Side-chain swaps in a minibinder against SpoVG

The target was the putative septation protein SpoVG from Bacillota.

Target sequence: MKVTAKITKNFTDAGKLKAFATVCLADAFLVTGVRVVACEKGITVFMPSMKDKEDEYRDVCFPIKPELRSQINTAVLNAYDASLKENEPDGE

Starting binder sequence: SKKKLSKKELEKLVEEVVKEGLKKGLSPEEIAGKLSDKLDKSGNSAMEGVKALLKIKGVSDSKKKDIAYNVFRISGEIDKPSEFKKKLAEAES

Computed backbone of the complex, before any changes:
Amino acid sequence: MKVTAKITKNFTDAGKLKAFATVCLADAFLVTGVRVVACEKGITVFMPSMKDKEDEYRDVCFPIKPELRSQINTAVLNAYDASLKENEPDGE
Amino acid sequence: SKKKLSKKELEKLVEEVVKEGLKKGLSPEEIAGKLSDKLDKSGNSAMEGVKALLKIKGVSDSKKKDIAYNVFRISGEIDKPSEFKKKLAEAES
Repeated sequence: MKVTAKITKNFTDAGKLKAFATVCLADAFLVTGVRVVACEKGITVFMPSMKDKEDEYRDVCFPIKPELRSQINTAVLNAYDASLKENEPDGE
Repeated sequence: SKKKLSKKELEKLVEEVVKEGLKKGLSPEEIAGKLSDKLDKSGNSAMEGVKALLKIKGVSDSKKKDIAYNVFRISGEIDKPSEFKKKLAEAES
């Protein structure tokens, strides 16, 4: 299955929250609300989540096979790394 | 050094970050990201930060819970969304 990702927003002043991303599955299905976060163990990809009436949180969707999880993580993190190069100013 | 913020100092920091963020229209995720960064710098735990967050007046419980969820996820206090309810109850005790 083809997996691509795009960074929809880079954050410069949101601390540990680094970016929002969108994942596209099979050129046909978008997963929005994916986050790139600087955790202690490294840059991590969070799937979108929601809260119900009982304040229970759940990921809206997530990969159940390790191959797809790896594809999504790689696509998002590669897109994030690329976005940093595009958005890195000369250091004025 | 070992000098982390006192309970009252932490409460003031957390209130400032949250209220300024809400005034600027930041999302709970953005506010939690900023708060988590400040907690790391001050040497205070995510739990200490969430306890302070819950004491803020003038912020809805729903927004506090959204911010708390993200602070716990960013810190690794929870690994799965399903763990939030138990962790929040610990902060409320």

All structures and binding effects here are model predictions, so experiments might show something different.

1. The first variant carried K34W/I74V. In binder helix 2, Lys34 formed a salt bridge with target Asp13 and touched Ala14; in helix 4, Ile74 rested against target Lys16 and Val37. The variant lost much of its predicted affinity. It could not be placed reliably on the target, leaving no contacts to explain the loss.

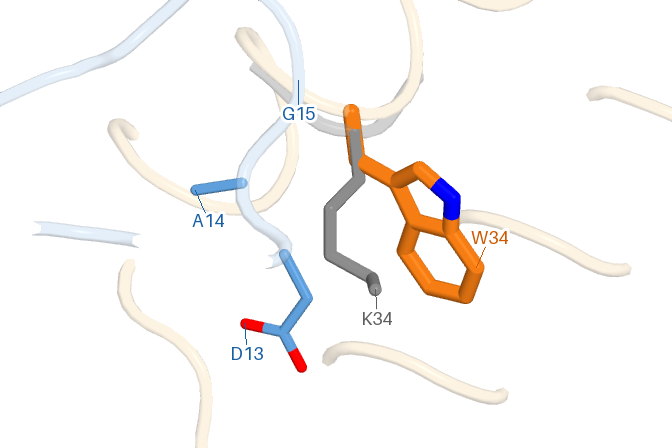
K34W beside target Asp13, Ala14 and Gly15, with the old side chain gray, the new one orange and target residues blue. In every panel, a dashed line is a polar contact in that particular model; the text counts only contacts that most of the models share.

2. E29L/S62D changed Glu29 in helix 2, which grazed target Leu17 and Arg35, and Ser62 in helix 4, which hydrogen-bonded to target Lys51. The pair left predicted binding basically where it was and was not kept. Leu29 packed against target Leu17, Phe20 and Arg35, while Asp62 paired with target Lys51 but approached the negative Asp55. Gains and costs may have cancelled.

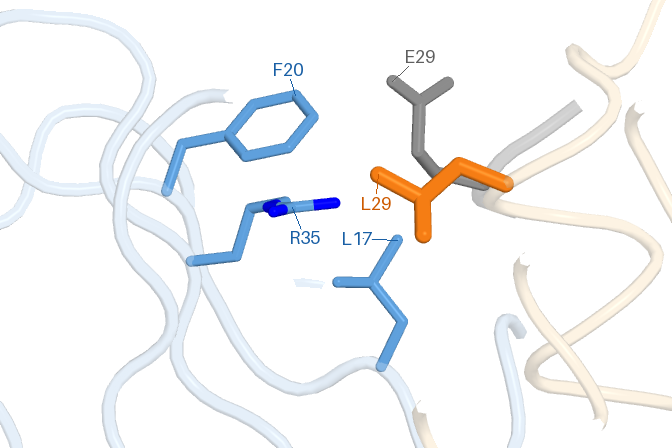
E29L with target Leu17, Phe20 and Arg35.

3. P81A replaced a helix 5 proline lying against target strand residues Tyr57, Arg58 and Asp59. The predicted interaction benefited, and this variant became the working design. Ala81 kept that packing and added a backbone hydrogen bond to Asp59, plausibly because alanine has the amide hydrogen that proline lacks. Binder Tyr69 also gained a hydrogen bond to target Ser49.

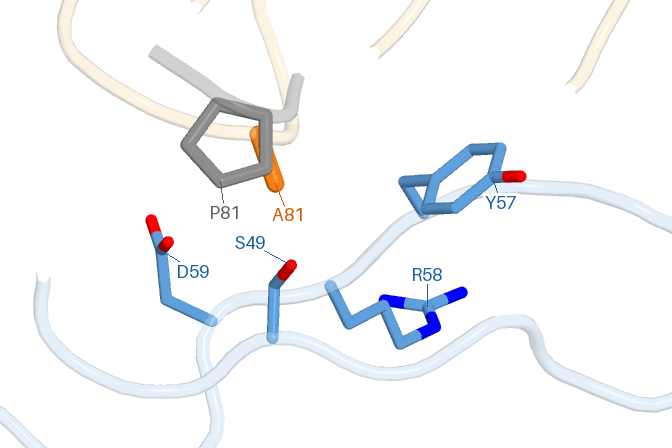
P81A with target Ser49, Tyr57, Arg58 and Asp59.

4. R73L/I74V altered neighbours in helix 4. Arg73 touched target Phe46 and hydrogen-bonded to Ser49 and the Met47 backbone, while Ile74 met target Lys16 and Val37. The pair seemed strongly unfavorable to modelled binding. Val74 kept the same partners, and Leu73 packed against target Arg35 and Phe46. Losing arginine's hydrogen bonds probably hurt, though neither swap was isolated here.

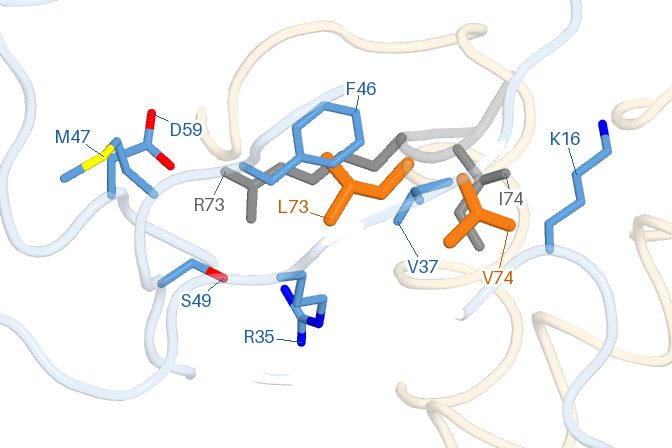
R73L/I74V with target residues including Lys16, Val37, Phe46, Met47 and Ser49.

5. G33Y put an aromatic ring on Gly33 in helix 2, whose backbone hydrogen-bonded to that of target Lys16. Against the working design, it was predicted to make a far poorer binder. No dependable bound arrangement emerged. Such a close approach between backbones probably left no room for a large side chain.

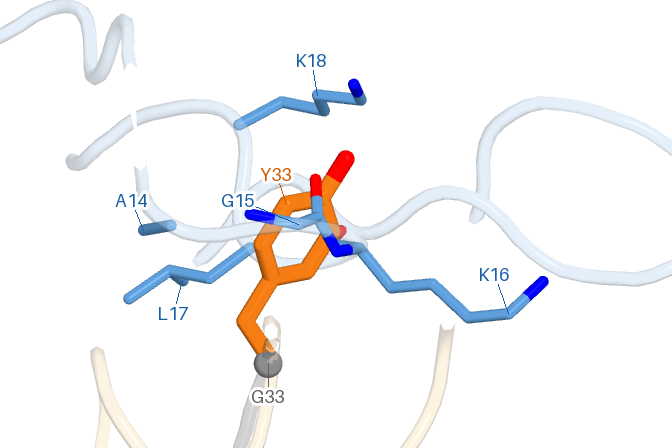
G33Y laid onto the earlier design's pose, beside target Ala14 through Lys18.

6. G33M/I74M placed methionine at the same glycine and at Ile74, the binder's contact with target Lys16 and Val37. This variant lost a great deal of computed affinity, and its position on the target was uncertain. Even a flexible side chain may have crowded position 33, although Met74 could have contributed.

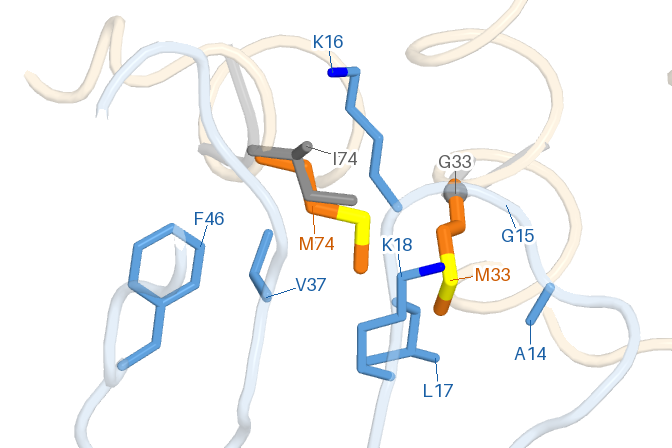
G33M/I74M laid onto the earlier pose, with target Ala14 through Lys18, Val37 and Phe46.

7. S36F/A81N changed Ser36 in helix 2, which touched target Lys16, and Ala81, which sat against target Tyr57 through Asp59. Basically, the swaps pushed predicted binding steeply downward. Both added bulk at existing contacts, but without a trustworthy complex, crowding remained a guess.

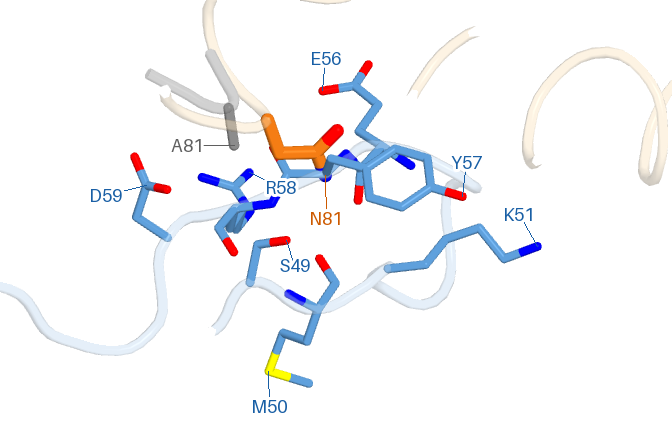
A81N laid onto the earlier pose, with target Ser49 through Lys51 and Glu56 through Asp59.

8. D37E/I74L lengthened Asp37 in helix 2, next to target Gly15, and reshaped Ile74, next to target Lys16 and Val37. The modelled interaction benefited, and both swaps joined P81A in the working design. The new residues kept the same partners, and binder Ser36 gained a hydrogen bond to target Lys16. A subtly better fit was plausible, but neither swap could be credited alone.

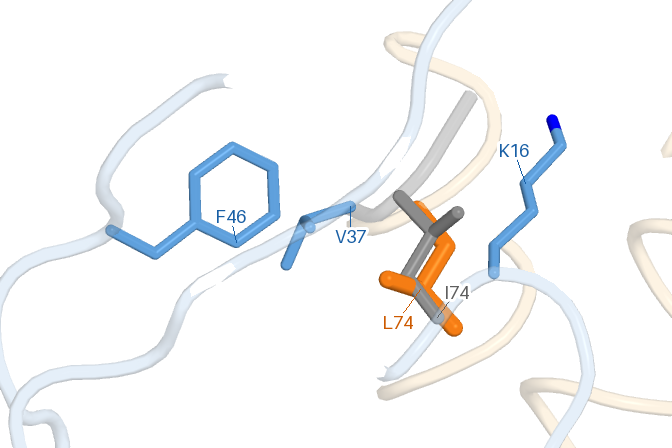
I74L with target Lys16, Val37 and Phe46.

9. Y69V shortened Tyr69 in helix 4, which lay against target Tyr57 and hydrogen-bonded to Ser49. In the working design, it appeared highly unfavorable to predicted binding. Val69 still touched Tyr57 but could not bond to Ser49, and binder Arg73 and Ala81 lost their bonds to target Met47 and Asp59, respectively. The tyrosine probably steadied this whole patch.

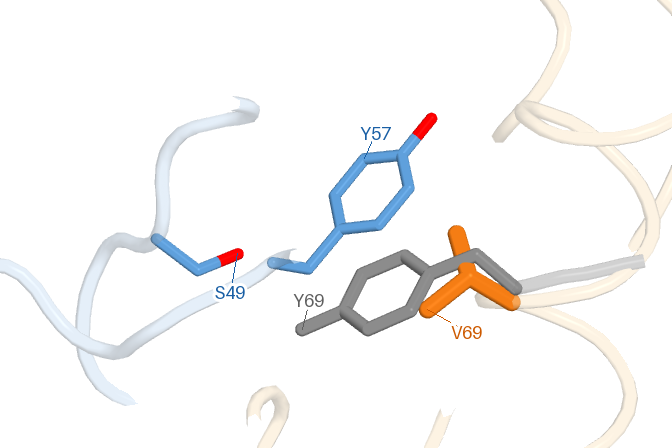
Y69V with target Ser49 and Tyr57.

10. E29K/E37L removed two acids from helix 2. Glu29 by now touched target Leu17 and formed a salt bridge with Arg35, while Glu37 met target Gly15. The pair was predicted to leave a much poorer binder, with no reliable placement. Repulsion between Lys29 and target Arg35 was one possible cause.

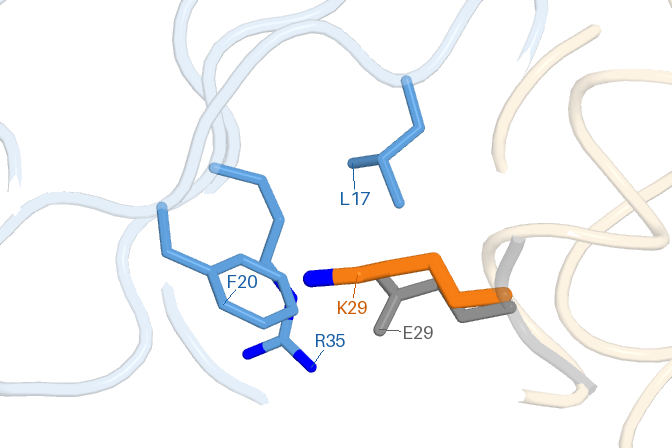
E29K laid onto the earlier pose, with target Leu17, Phe20 and Arg35.

11. G33K/K34H replaced the glycine bonded to target Lys16 and the lysine paired with target Asp13. The variant's expected affinity fell sharply, and its binding geometry was unresolved. This again fitted a shortage of space at position 33, perhaps compounded by histidine's mostly neutral charge at 34.

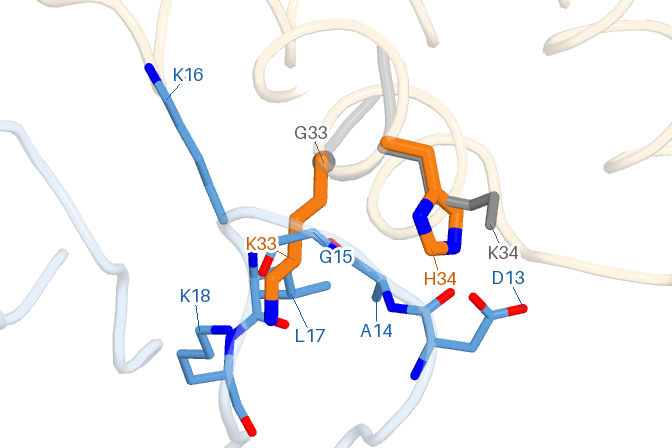
G33K/K34H laid onto the earlier pose, with target Asp13 through Lys18.

12. E30H/K34E changed Glu30 in helix 2, which touched target Phe11 and Ala14, and reversed the charge of Lys34, the partner of target Asp13. Together they pushed computed binding far downward. His30 hydrogen-bonded to Asp13, but the salt bridge vanished, as did binder Arg73's bonds to target Met47 and Ser49. An acid at 34 probably suited the Asp13 loop poorly.

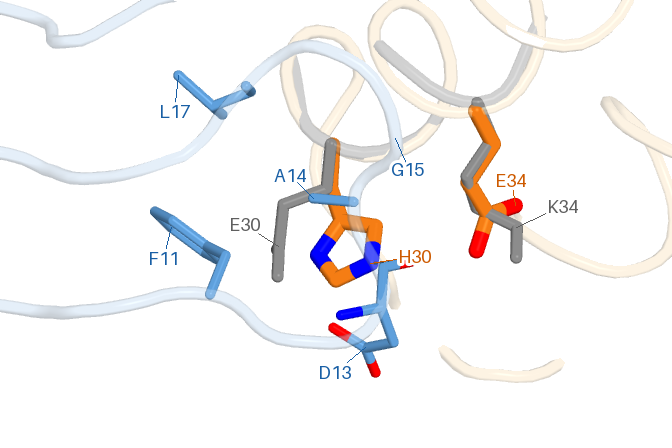
E30H/K34E with target Phe11, Asp13, Ala14, Gly15 and Leu17.

13. K34R/F84K exchanged Lys34, beside target Asp13 and Ala14, and Phe84 in helix 5, which leaned on target Asp55 and Tyr57. The predicted interaction suffered badly. Arg34 kept the salt bridge and added hydrogen bonds, whereas Lys84 scarcely reached Tyr57. Lost aromatic packing was therefore the likelier, though unproven, cause.

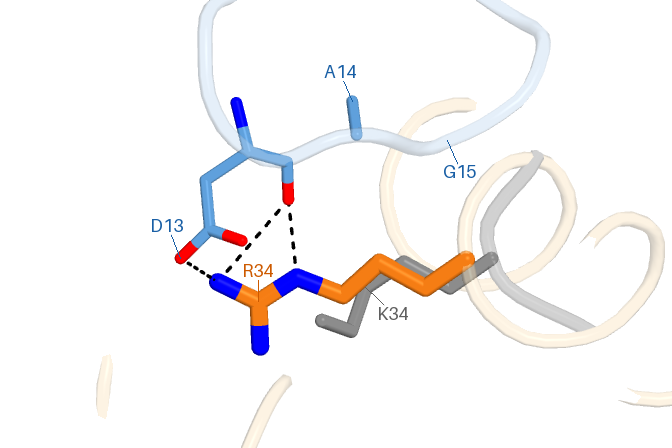
K34R with target Asp13, Ala14 and Gly15.

14. K85A trimmed Lys85 in helix 5, which formed a salt bridge with target Glu56. The swap seemed unfavorable to modelled binding, though less severely than the preceding one. Ala85 hardly touched Glu56 and other contacts held, pointing to the missing charge pair.

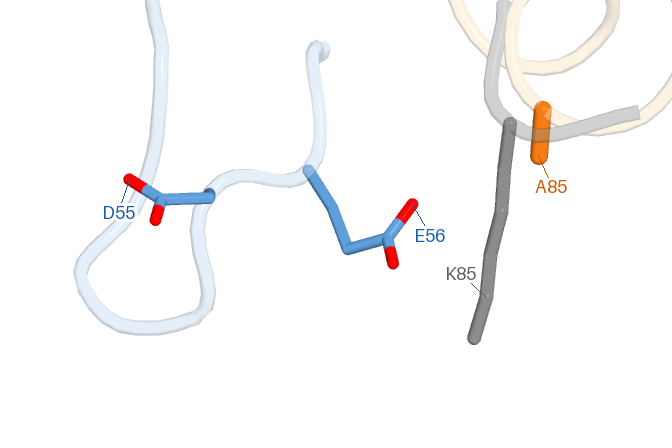
K85A with target Asp55 and Glu56.

15. K24L/D40L put leucines at Lys24 in helix 1 and Asp40 in helix 2, the salt-bridge partners of target Asp13 and Lys16, respectively. The result was predicted to be a far poorer binder than the working design, and no convincing complex formed. The target loop may have needed these complementary charges.

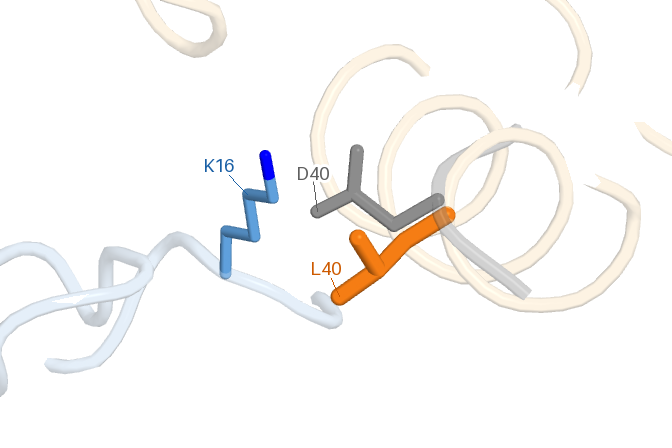
D40L laid onto the earlier pose, with target Lys16.

16. E29I/R73A replaced Glu29, paired with target Arg35, and Arg73, which reached target Phe46, Met47 and Ser49. The variant lost predicted affinity heavily. Its placement was too uncertain to interpret, though neither new side chain could have supplied the old polar contacts.

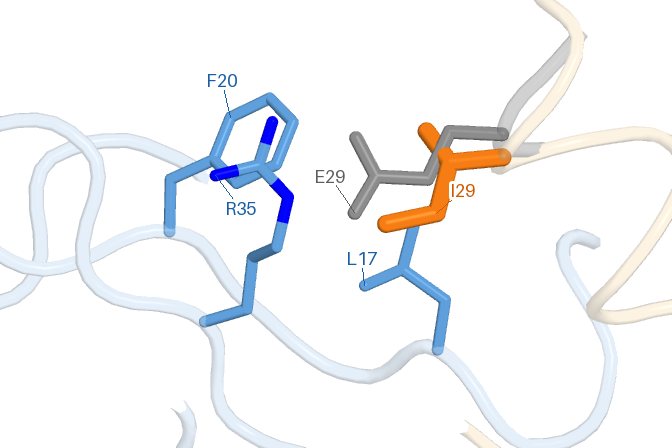
E29I with target Leu17, Phe20 and Arg35.

17. K80D reversed the charge of Lys80, a binder loop residue that only brushed target Asp59. Basically, it drove predicted binding far downward. Asp80 sat close to Asp59, while binder Arg73 paired with Asp59 and gave up its bonds to target Met47 and Ser49. Repulsion between the acids may have rearranged the patch.

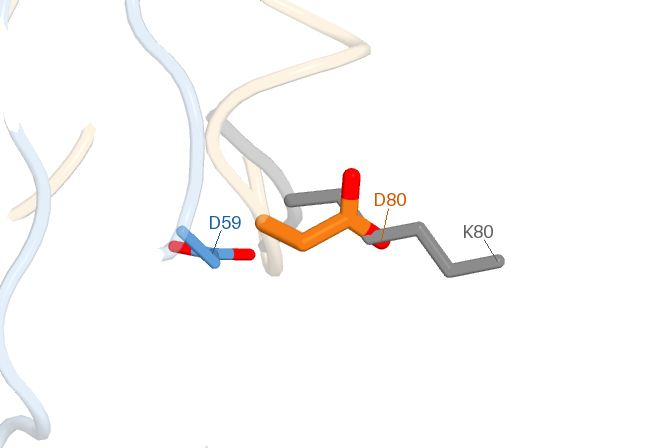
K80D with target Asp59.

18. R73V changed only Arg73, which touched target Phe46 and bonded to Met47 and Ser49 while lying near the positive Arg35. The computed interaction suffered greatly. Val73 retained only the Phe46 contact, and binder Glu29 lost its packing against target Leu17 and Arg35. Arginine's reach and hydrogen bonds apparently outweighed the nearby like charge.

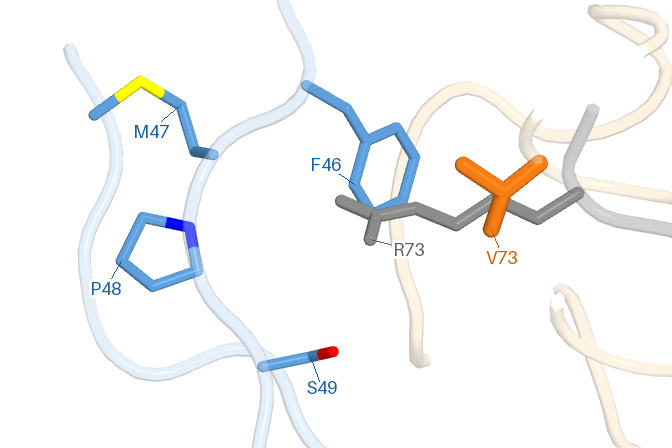
R73V with target Phe46, Met47, Pro48 and Ser49.

The best design carried D37E/I74L/P81A and was predicted to bind far better than the start, in a confidently modelled complex.

Final binder sequence: SKKKLSKKELEKLVEEVVKEGLKKGLSPEEIAGKLSEKLDKSGNSAMEGVKALLKIKGVSDSKKKDIAYNVFRLSGEIDKASEFKKKLAEAES

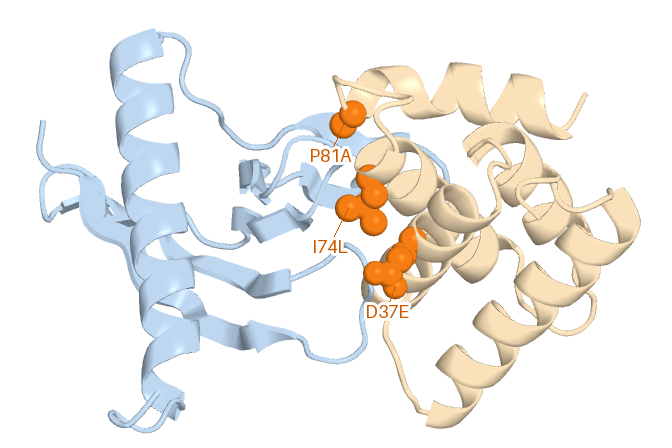
The final complex, with the target pale blue, the binder pale orange and side chains that differ from the start as orange spheres.

Along the target's Asp13 to Leu17 loop, the predictions favored glycine at binder position 33, where the backbones met. Paired swaps suggested, less firmly, keeping positive residues at 24 and 34, acids at 29 and 40, and a small serine at 36. Glu37 and Leu74 were favored together.

Across target Phe46 to Asp59, the predictions favored binder Tyr69 and Arg73, which combined packing with hydrogen bonds, along with alanine's free backbone amide at 81, lysine at 85 and probably an aromatic ring at 84. They argued against bulk at 33, an acid at 80, and trading the interface's long polar side chains for short hydrophobic ones.